Client: The target is a four helix bundle protein from Bacteroidota, with this sequence: MIKSFSDLDVYQLSYQLSMSIFHLTRGFPSSEKYSLTSQIIRSTRSISANIAEGFGRRRYHAEFKKFLIYSAGSLEESKVWLNFAKDCHYITMEQFNIYNAKADEIGAKLHRLYVNWKS

The starting design is a 93-residue minibinder: DDDDDDDDADAILSRAESAISSASSADELLSVLAPFFRSLASSSSWLAIGSAIVRVGTRAFQKALGLSLEERLRILRRFARELRSLERRLRAR

Folding the sequences together gives this model.
Amino acid sequence: MIKSFSDLDVYQLSYQLSMSIFHLTRGFPSSEKYSLTSQIIRSTRSISANIAEGFGRRRYHAEFKKFLIYSAGSLEESKVWLNFAKDCHYITMEQFNIYNAKADEIGAKLHRLYVNWKS
Amino acid sequence: DDDDDDDDADAILSRAESAISSASSADELLSVLAPFFRSLASSSSWLAIGSAIVRVGTRAFQKALGLSLEERLRILRRFARELRSLERRLRAR
């Protein structure tokens, strides 16, 4: 039975994405340090942070679902920044496809958690 | 039919994409972003508006690639600021 947010598959996947993005940004130019780099690190970390905060409120279903919506928003924001990185050629098309697919998987799991959560 | 409460994400998206297509300067691109995000602030959730944000962000930034590095950074930072403002408004509900 799930007893901690860290047991949630979607949390684990979003945490892994945020770590992958952190390492990926090491290759971004220093001109982006306080723009694209900071934005994508912040948004990907917010995906898992919102899942964890929502899980802590899970006995109140409306509260949990609200934070799942916030997490979905951070995920969509992260996809914007991934597209920027792709179009600036900071990442290859292959890297973009990998991380965009991981983002889509997380989105699907967030949606399933959102519509199916019963305590 | 069309009044101030009829705007949905598709209509908001269409207007923003048209304005971006017509933009020829950084200032014109910047002038699209605030109204676009203000219109989305009436939405009930990220679920309703996420694809519009991705589409408009992608189109605005592709347009910005034809501008200087400084101008491109201005566009990105403005887009980020507008996202933060929208997030705060949606959370306040």
């Amino acid at each position: 039975m799930i007893k901690s947010f860290s047991d949630l598959d979607v949390y684990q996947l979003s945490y892994q994405l945020s770590m992958s993005i952190f390492h990926l940004t090491r290759g971004f130019p220093s001109s982006e340090k306080y723009s694209l780099t900071s934005q994508i690190i912040r948004s990907t970390r917010s995906i898992s942070a919102n899942i964890a905060e929502g899980f802590g409120r899970r006995r109140y279903h409306a509260e949990f679902k609200k934070f799942l919506i916030y997490s979905a928003g951070s995920l969509e924001e992260s996809k914007v920044w991934l597209n920027f990185a792709k179009d600036c050629h900071y990442i290859t098309m292959e890297q973009f496809n990998i991380y965009n697919a991981k983002a889509d998987e997380i989105g699907a799991k967030l949606h399933r958690l959102y519509v199916n959560w019963k305590s | 039919d069309d009044d101030d409460d009829d705007d949905d994400a598709d209509a908001i998206l269409s207007r923003a994409e048209s304005a971006i297509s017509s933009a020829s300067s950084a200032d014109e691109l910047l002038s699209v972003l605030a109204p676009f995000f203000r219109s989305l602030a009436s939405s009930s959730s990220w679920l309703a508006i996420g694809s519009a944000i991705v589409r408009v962000g992608t189109r605005a930034f592709q347009k910005a690639l034809g501008l200087s590095l400084e101008e491109r950074l201005r566009i990105l930072r403005r887009f980020a600021r507008e996202l933060r403002s929208l997030e705060r408004r949606l959370r306040a509900r």

Where does it sit?

Consultant: Its helices 3 and 4 lie against a helical face of the target. There, V80, W81 and F84 form a hydrophobic patch, bordered by polar residues such as S35, E77 and D87, with I69 and Y70 farther along. The structures are computer models, and every binding effect is predicted from them rather than measured.

Client: Would you classify the binder variant R77H as affinity-enhancing, affinity-reducing or neutral?

Consultant: Strongly affinity-reducing, by prediction. The helix 4 arginine only grazes target Y34 and S35, while histidine rests against S35. Binder F61 also trades target C88 for V80. These small shifts don't explain so large a loss.

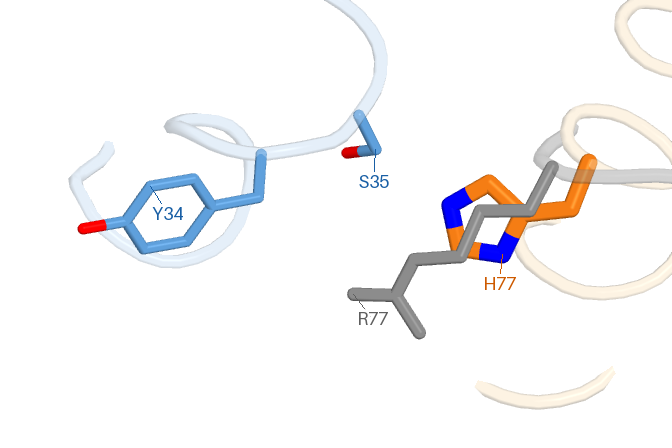
R77H near target Y34 and S35, with the old side chain gray, the new one orange and target residues blue. The close-ups each come from a single predicted structure, whose polar contacts are dashed; the text goes by what most predictions agree on, which may be fewer bonds.

Client: Tell me whether L73H raises, lowers or preserves binding.

Consultant: It raises predicted binding. On helix 4, leucine hardly reaches target S31, E32 and S35, whereas histidine lies against E32 and S35 and hydrogen-bonds to both. A polar ring probably suits this polar edge better, although binder R84 loses its hydrogen bond to target Q39. L73H enters the parent sequence, the best design so far, on which each new variant is built and judged.

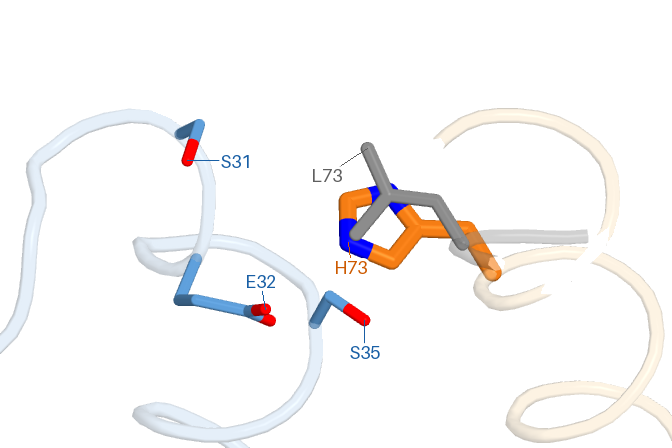
L73H beside target S31, E32 and S35.

Client: Does L76F sacrifice binding strength, keep it or add to it?

Consultant: Much of the predicted strength is sacrificed. This helix 4 leucine nestles among target S35, L36, Q39, W81 and F84. Phenylalanine touches the same residues, so the likely problem is the fit of a larger, rigid ring. Binder T58 also loses target N83, and hydrogen bonds regained elsewhere don't compensate.

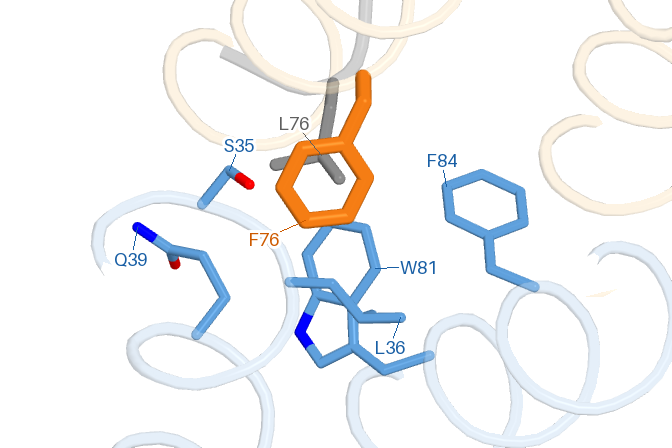
L76F among target S35, L36, Q39, W81 and F84.

Client: Consider G50H with L65S. Do they raise, lower or preserve binding?

Consultant: They raise it in the model, and both helix 3 edits join the parent sequence. Glycine merely brushes target E76, while histidine spreads across I69, A72, G73 and E76. Serine keeps leucine's contacts with target F84 and D87. Filling the space beside glycine plausibly helps, but the edits arrive together, so neither can take the credit alone.

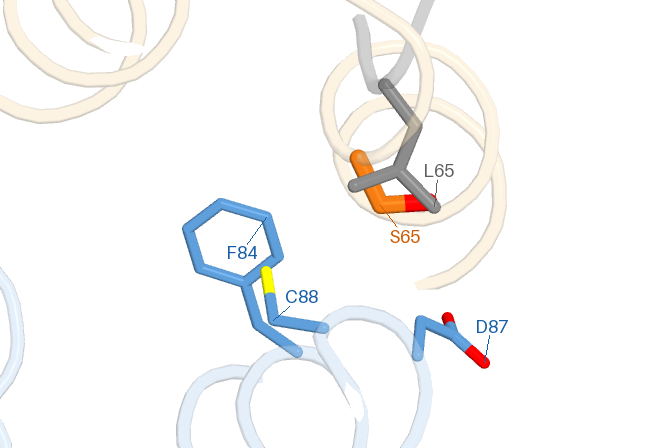
L65S with target F84, D87 and C88.

Client: What's the binding outcome of F61H?

Consultant: A predicted reduction. From helix 3, phenylalanine covers target V80, W81 and F84. Histidine meets target K79 and V80 instead, and the binder sits differently. A smaller, more polar ring seems a poorer partner for the hydrophobic patch.

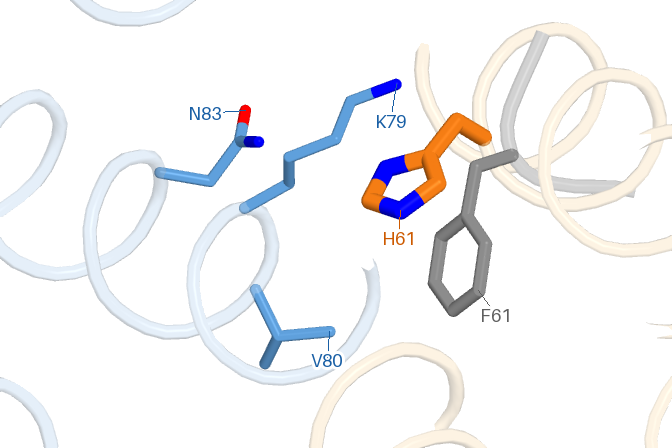
F61H near target K79, V80 and N83, with the old binder laid onto the new pose.

Client: How would you classify the effect of R72V on affinity?

Consultant: As sharply affinity-reducing in the prediction. The helix 4 arginine leans on target F84 and C88, and with valine the binder cannot be placed reliably. Perhaps the short, branched side chain lacks the necessary reach, or supports the helix less well.

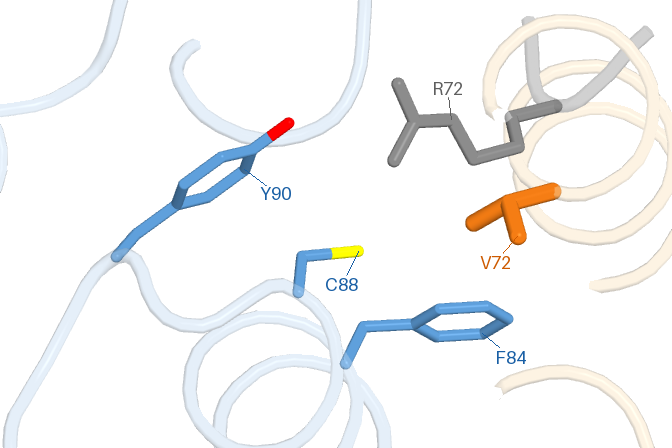
R72V with target F84, C88 and Y90.

Client: Indicate whether R91K raises, lowers or preserves binding.

Consultant: It roughly preserves computed binding, and the parent sequence keeps R91. Near the end of helix 4, arginine touches target Y70 and hydrogen-bonds to N50. Lysine retains only Y70, while the backbone of binder L90 gains a hydrogen bond to that tyrosine. The bond to target N50 therefore looks dispensable or replaceable.

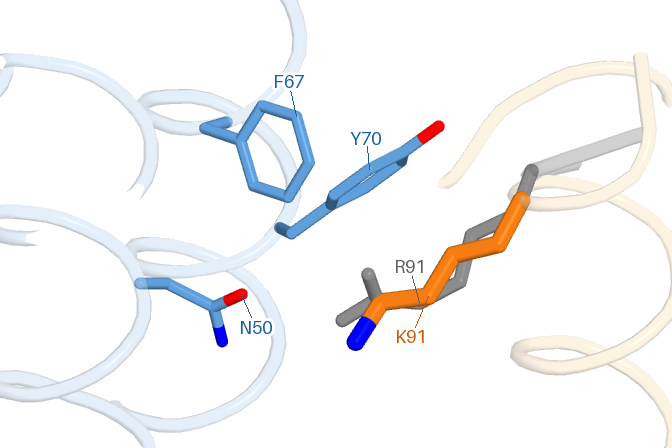
R91K beside target N50, F67 and Y70.

Client: Do R84L and L90H together sacrifice, preserve or improve binding strength?

Consultant: They are predicted to sacrifice a great deal. On helix 4, R84 forms a salt bridge with target E77, despite lying against the similarly charged target R42, and L90 skims target Y70. The variant has no dependable docking arrangement. Leucine cannot make that salt bridge, which may matter, but L90H could contribute too.

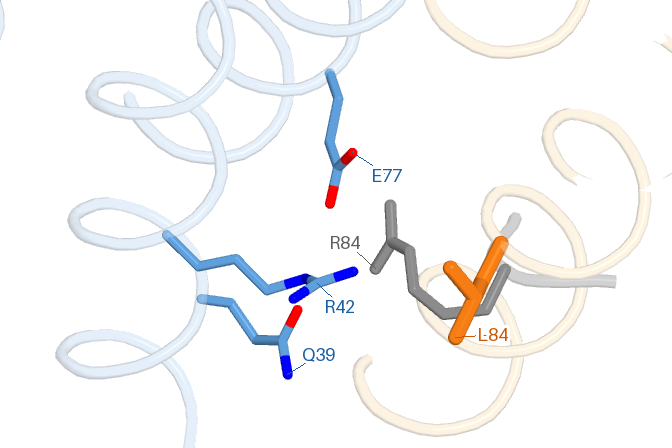
R84L near target Q39, R42 and E77, with the variant laid onto the earlier design's pose.

Client: Consider R93L. Does binding rise, fall or hold?

Consultant: Predicted binding falls steeply. The terminal arginine, just beyond helix 4, scarcely meets target K66, while leucine makes a backbone hydrogen bond to it. Binder T58 loses target V80, and binder S65 loses target F84, but the contacts don't clearly account for a drop this size.

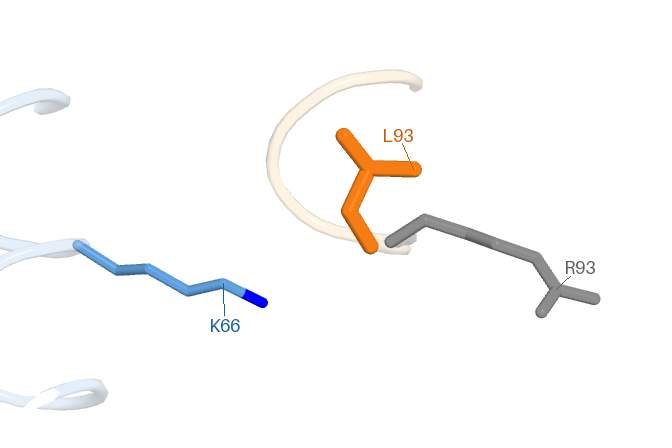
R93L beside target K66.

Client: What's the binding outcome of A64V plus L83H?

Consultant: A large predicted reduction. A64 on helix 3 lightly touches target F84, and L83 on helix 4 rests on target E77. With both changed, the binder's placement is uncertain. Either extra bulk at 64 or a polar ring at 83 might disturb the fit.

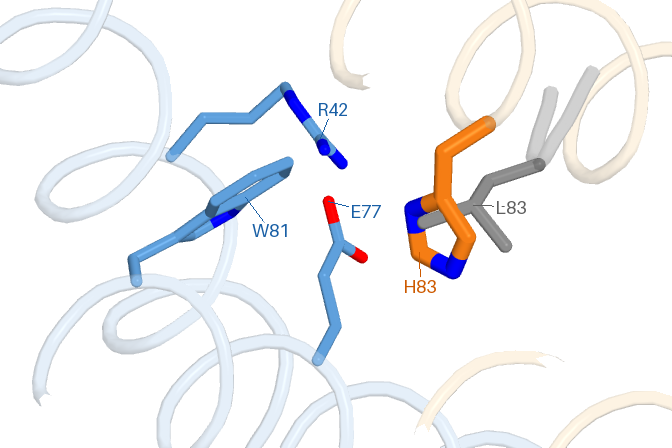
L83H with target R42, E77 and W81.

Client: Is the variant with H50E and Q62M affinity-enhancing, affinity-reducing or neutral?

Consultant: Markedly affinity-reducing, as modelled. On helix 3, H50 spans target I69, A72, G73 and E76, and Q62 touches target D87. The variant yields no trustworthy complex. Repulsion between the new glutamate and target E76 is a reasonable guess, though methionine's share is unknown.

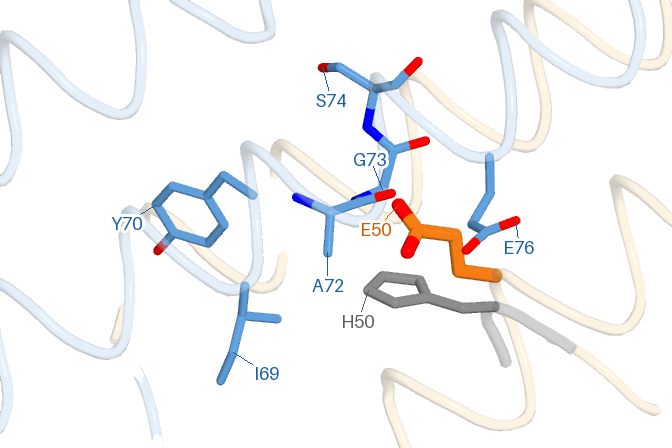
H50E near target I69, A72, G73 and E76, with the variant laid onto the earlier design's pose.

Client: Say whether Q62N raises, lowers or preserves binding.

Consultant: It lowers predicted binding. Asparagine keeps glutamine's amide but is one carbon shorter, and it holds no stable contact with D87 or any other target residue. Binder T58, S65 and A80 also shed contacts. Reach appears to matter here.

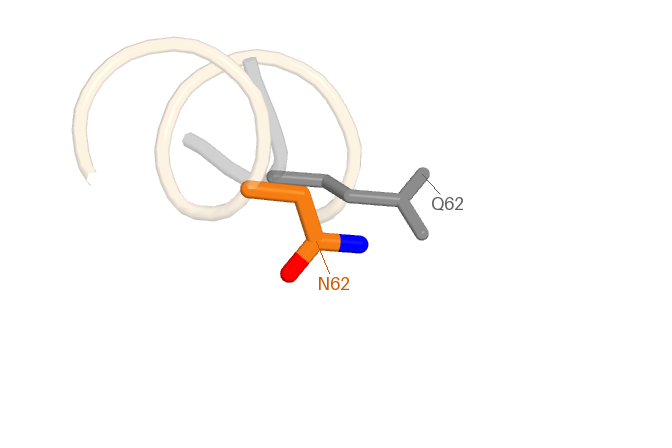
Q62N, with the old binder laid onto the new pose.

Client: Does Q62K sacrifice strength, keep it or add to it?

Consultant: Predicted strength stays about level, so the parent sequence retains Q62. Lysine reaches target D87 as glutamine does, which supports the idea that length counts. Its positive charge brings no evident advantage, even beside an aspartate.

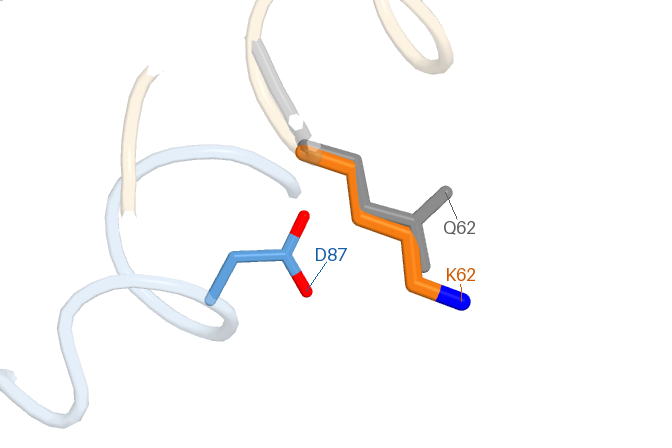
Q62K beside target D87.

Client: Consider R93E. Does it raise, lower or preserve binding?

Consultant: It greatly lowers computed binding. Arginine's faint touch on target K66 gives way to no lasting contact, although glutamate might be expected to attract lysine. Binder H50 also loses target I69 and A72. Since leucine fares badly too, the terminal positive charge may help indirectly, but the contacts don't show how.

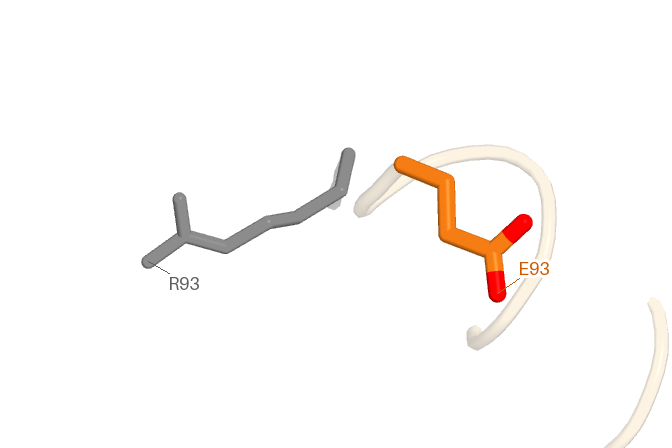
A close-up of R93E on the binder.

Client: What's the binding outcome of W46F?

Consultant: No meaningful shift is predicted, and W46 stays. The helix 3 tryptophan lies on target I69, and phenylalanine meets both I69 and Y70. Either aromatic side chain seems adequate here.

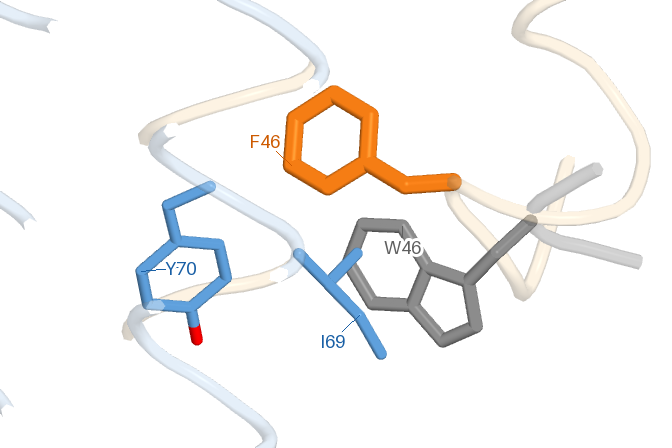
W46F with target I69 and Y70.

Client: How would you classify the effect of H73L on affinity?

Consultant: Strongly affinity-reducing, by prediction. In the parent sequence, histidine hydrogen-bonds to target E32 and the backbone of S31, and touches S35. Restoring leucine removes those bonds, and the binder shifts so that L73 meets target F84. This suggests that histidine helps fix the binder's orientation.

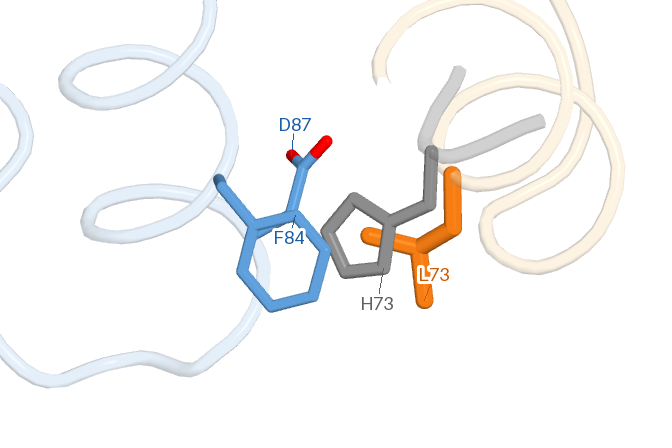
H73L near target F84 and D87, with the old binder laid onto the new pose.

Client: Indicate whether G57P raises, lowers or preserves binding.

Consultant: It lowers modelled binding. Glycine just grazes target V80, whereas proline contacts target E76 in an altered pose. Proline lacks the backbone hydrogen that helical bonding needs, so it may distort helix 3.

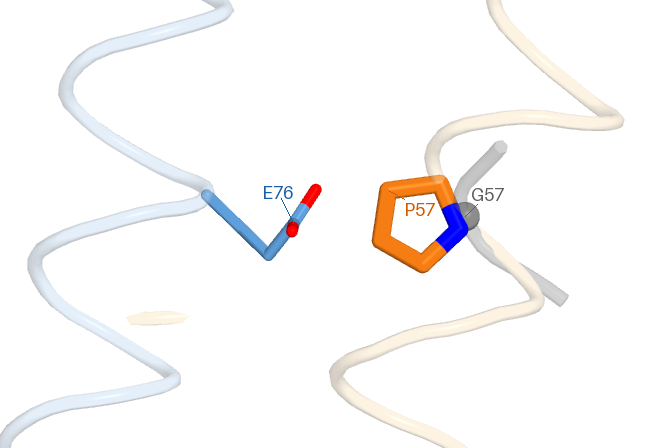
G57P near target E76, with the old binder laid onto the new pose.

Client: Do H50G and L76M together sacrifice, preserve or improve binding strength?

Consultant: They sacrifice much of the predicted strength. Glycine gives up histidine's packing against target I69, A72 and G73, and only brushes E76. Methionine keeps leucine's target neighbors except Q39. The emptied space at 50 is a plausible cause, but the more flexible side chain at 76 cannot be ruled out.

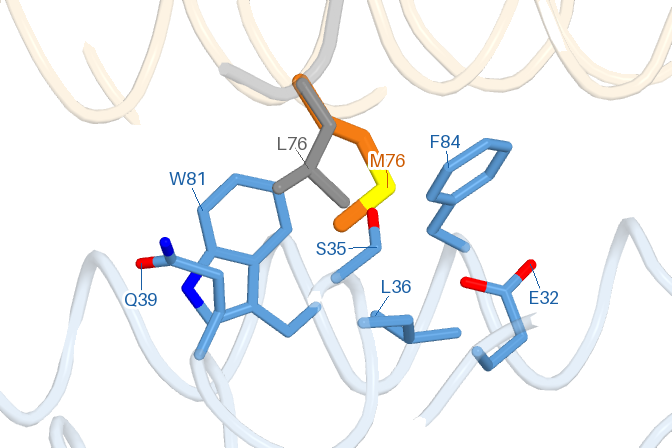
L76M among target E32, S35, L36, Q39, W81 and F84.

Client: Which design comes out best overall?

Consultant: The one carrying G50H, L65S and L73H. It is predicted to bind far better than the starting design, with a confidently modelled interface. Its sequence is: DDDDDDDDADAILSRAESAISSASSADELLSVLAPFFRSLASSSSWLAIHSAIVRVGTRAFQKASGLSLEERHRILRRFARELRSLERRLRAR

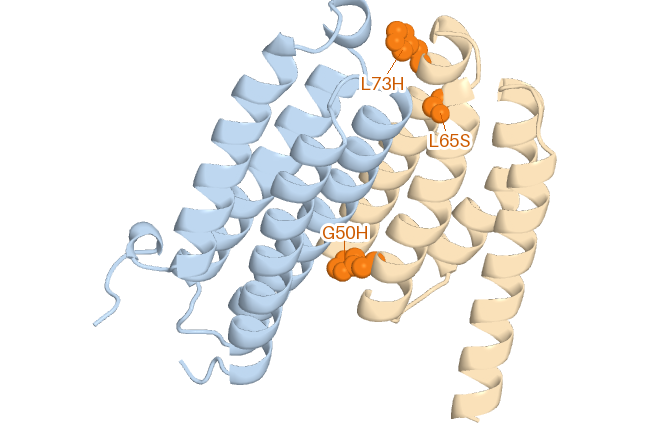
The final complex, with the target pale blue, the binder pale orange and the side chains changed by G50H, L65S and L73H as orange spheres.

Client: So what does this target want from a binder?

Consultant: The predictions favor a closely fitted hydrophobic center, with binder F61 and L76 against target W81 and F84, and a hydrogen-bonding histidine at binder position 73 facing target S31 and E32. They also favor binder H50, lying across target I69 to E76, together with serine at 65, though that evidence comes from paired edits.

Around this center, they favor keeping the binder's arginines at 72, 77 and 93, even though the latter two make little contact. Binder L83 and R84, both against target E77, look worth keeping, with the same caveat about pairs. There is some freedom elsewhere in the binder: tryptophan or phenylalanine at 46, glutamine or lysine at 62, and arginine or lysine at 91. The predictions argue against histidine at 61, phenylalanine at 76, leucine at 73, a shortened side chain at 62 and proline at 57, and more tentatively against an acid at 50.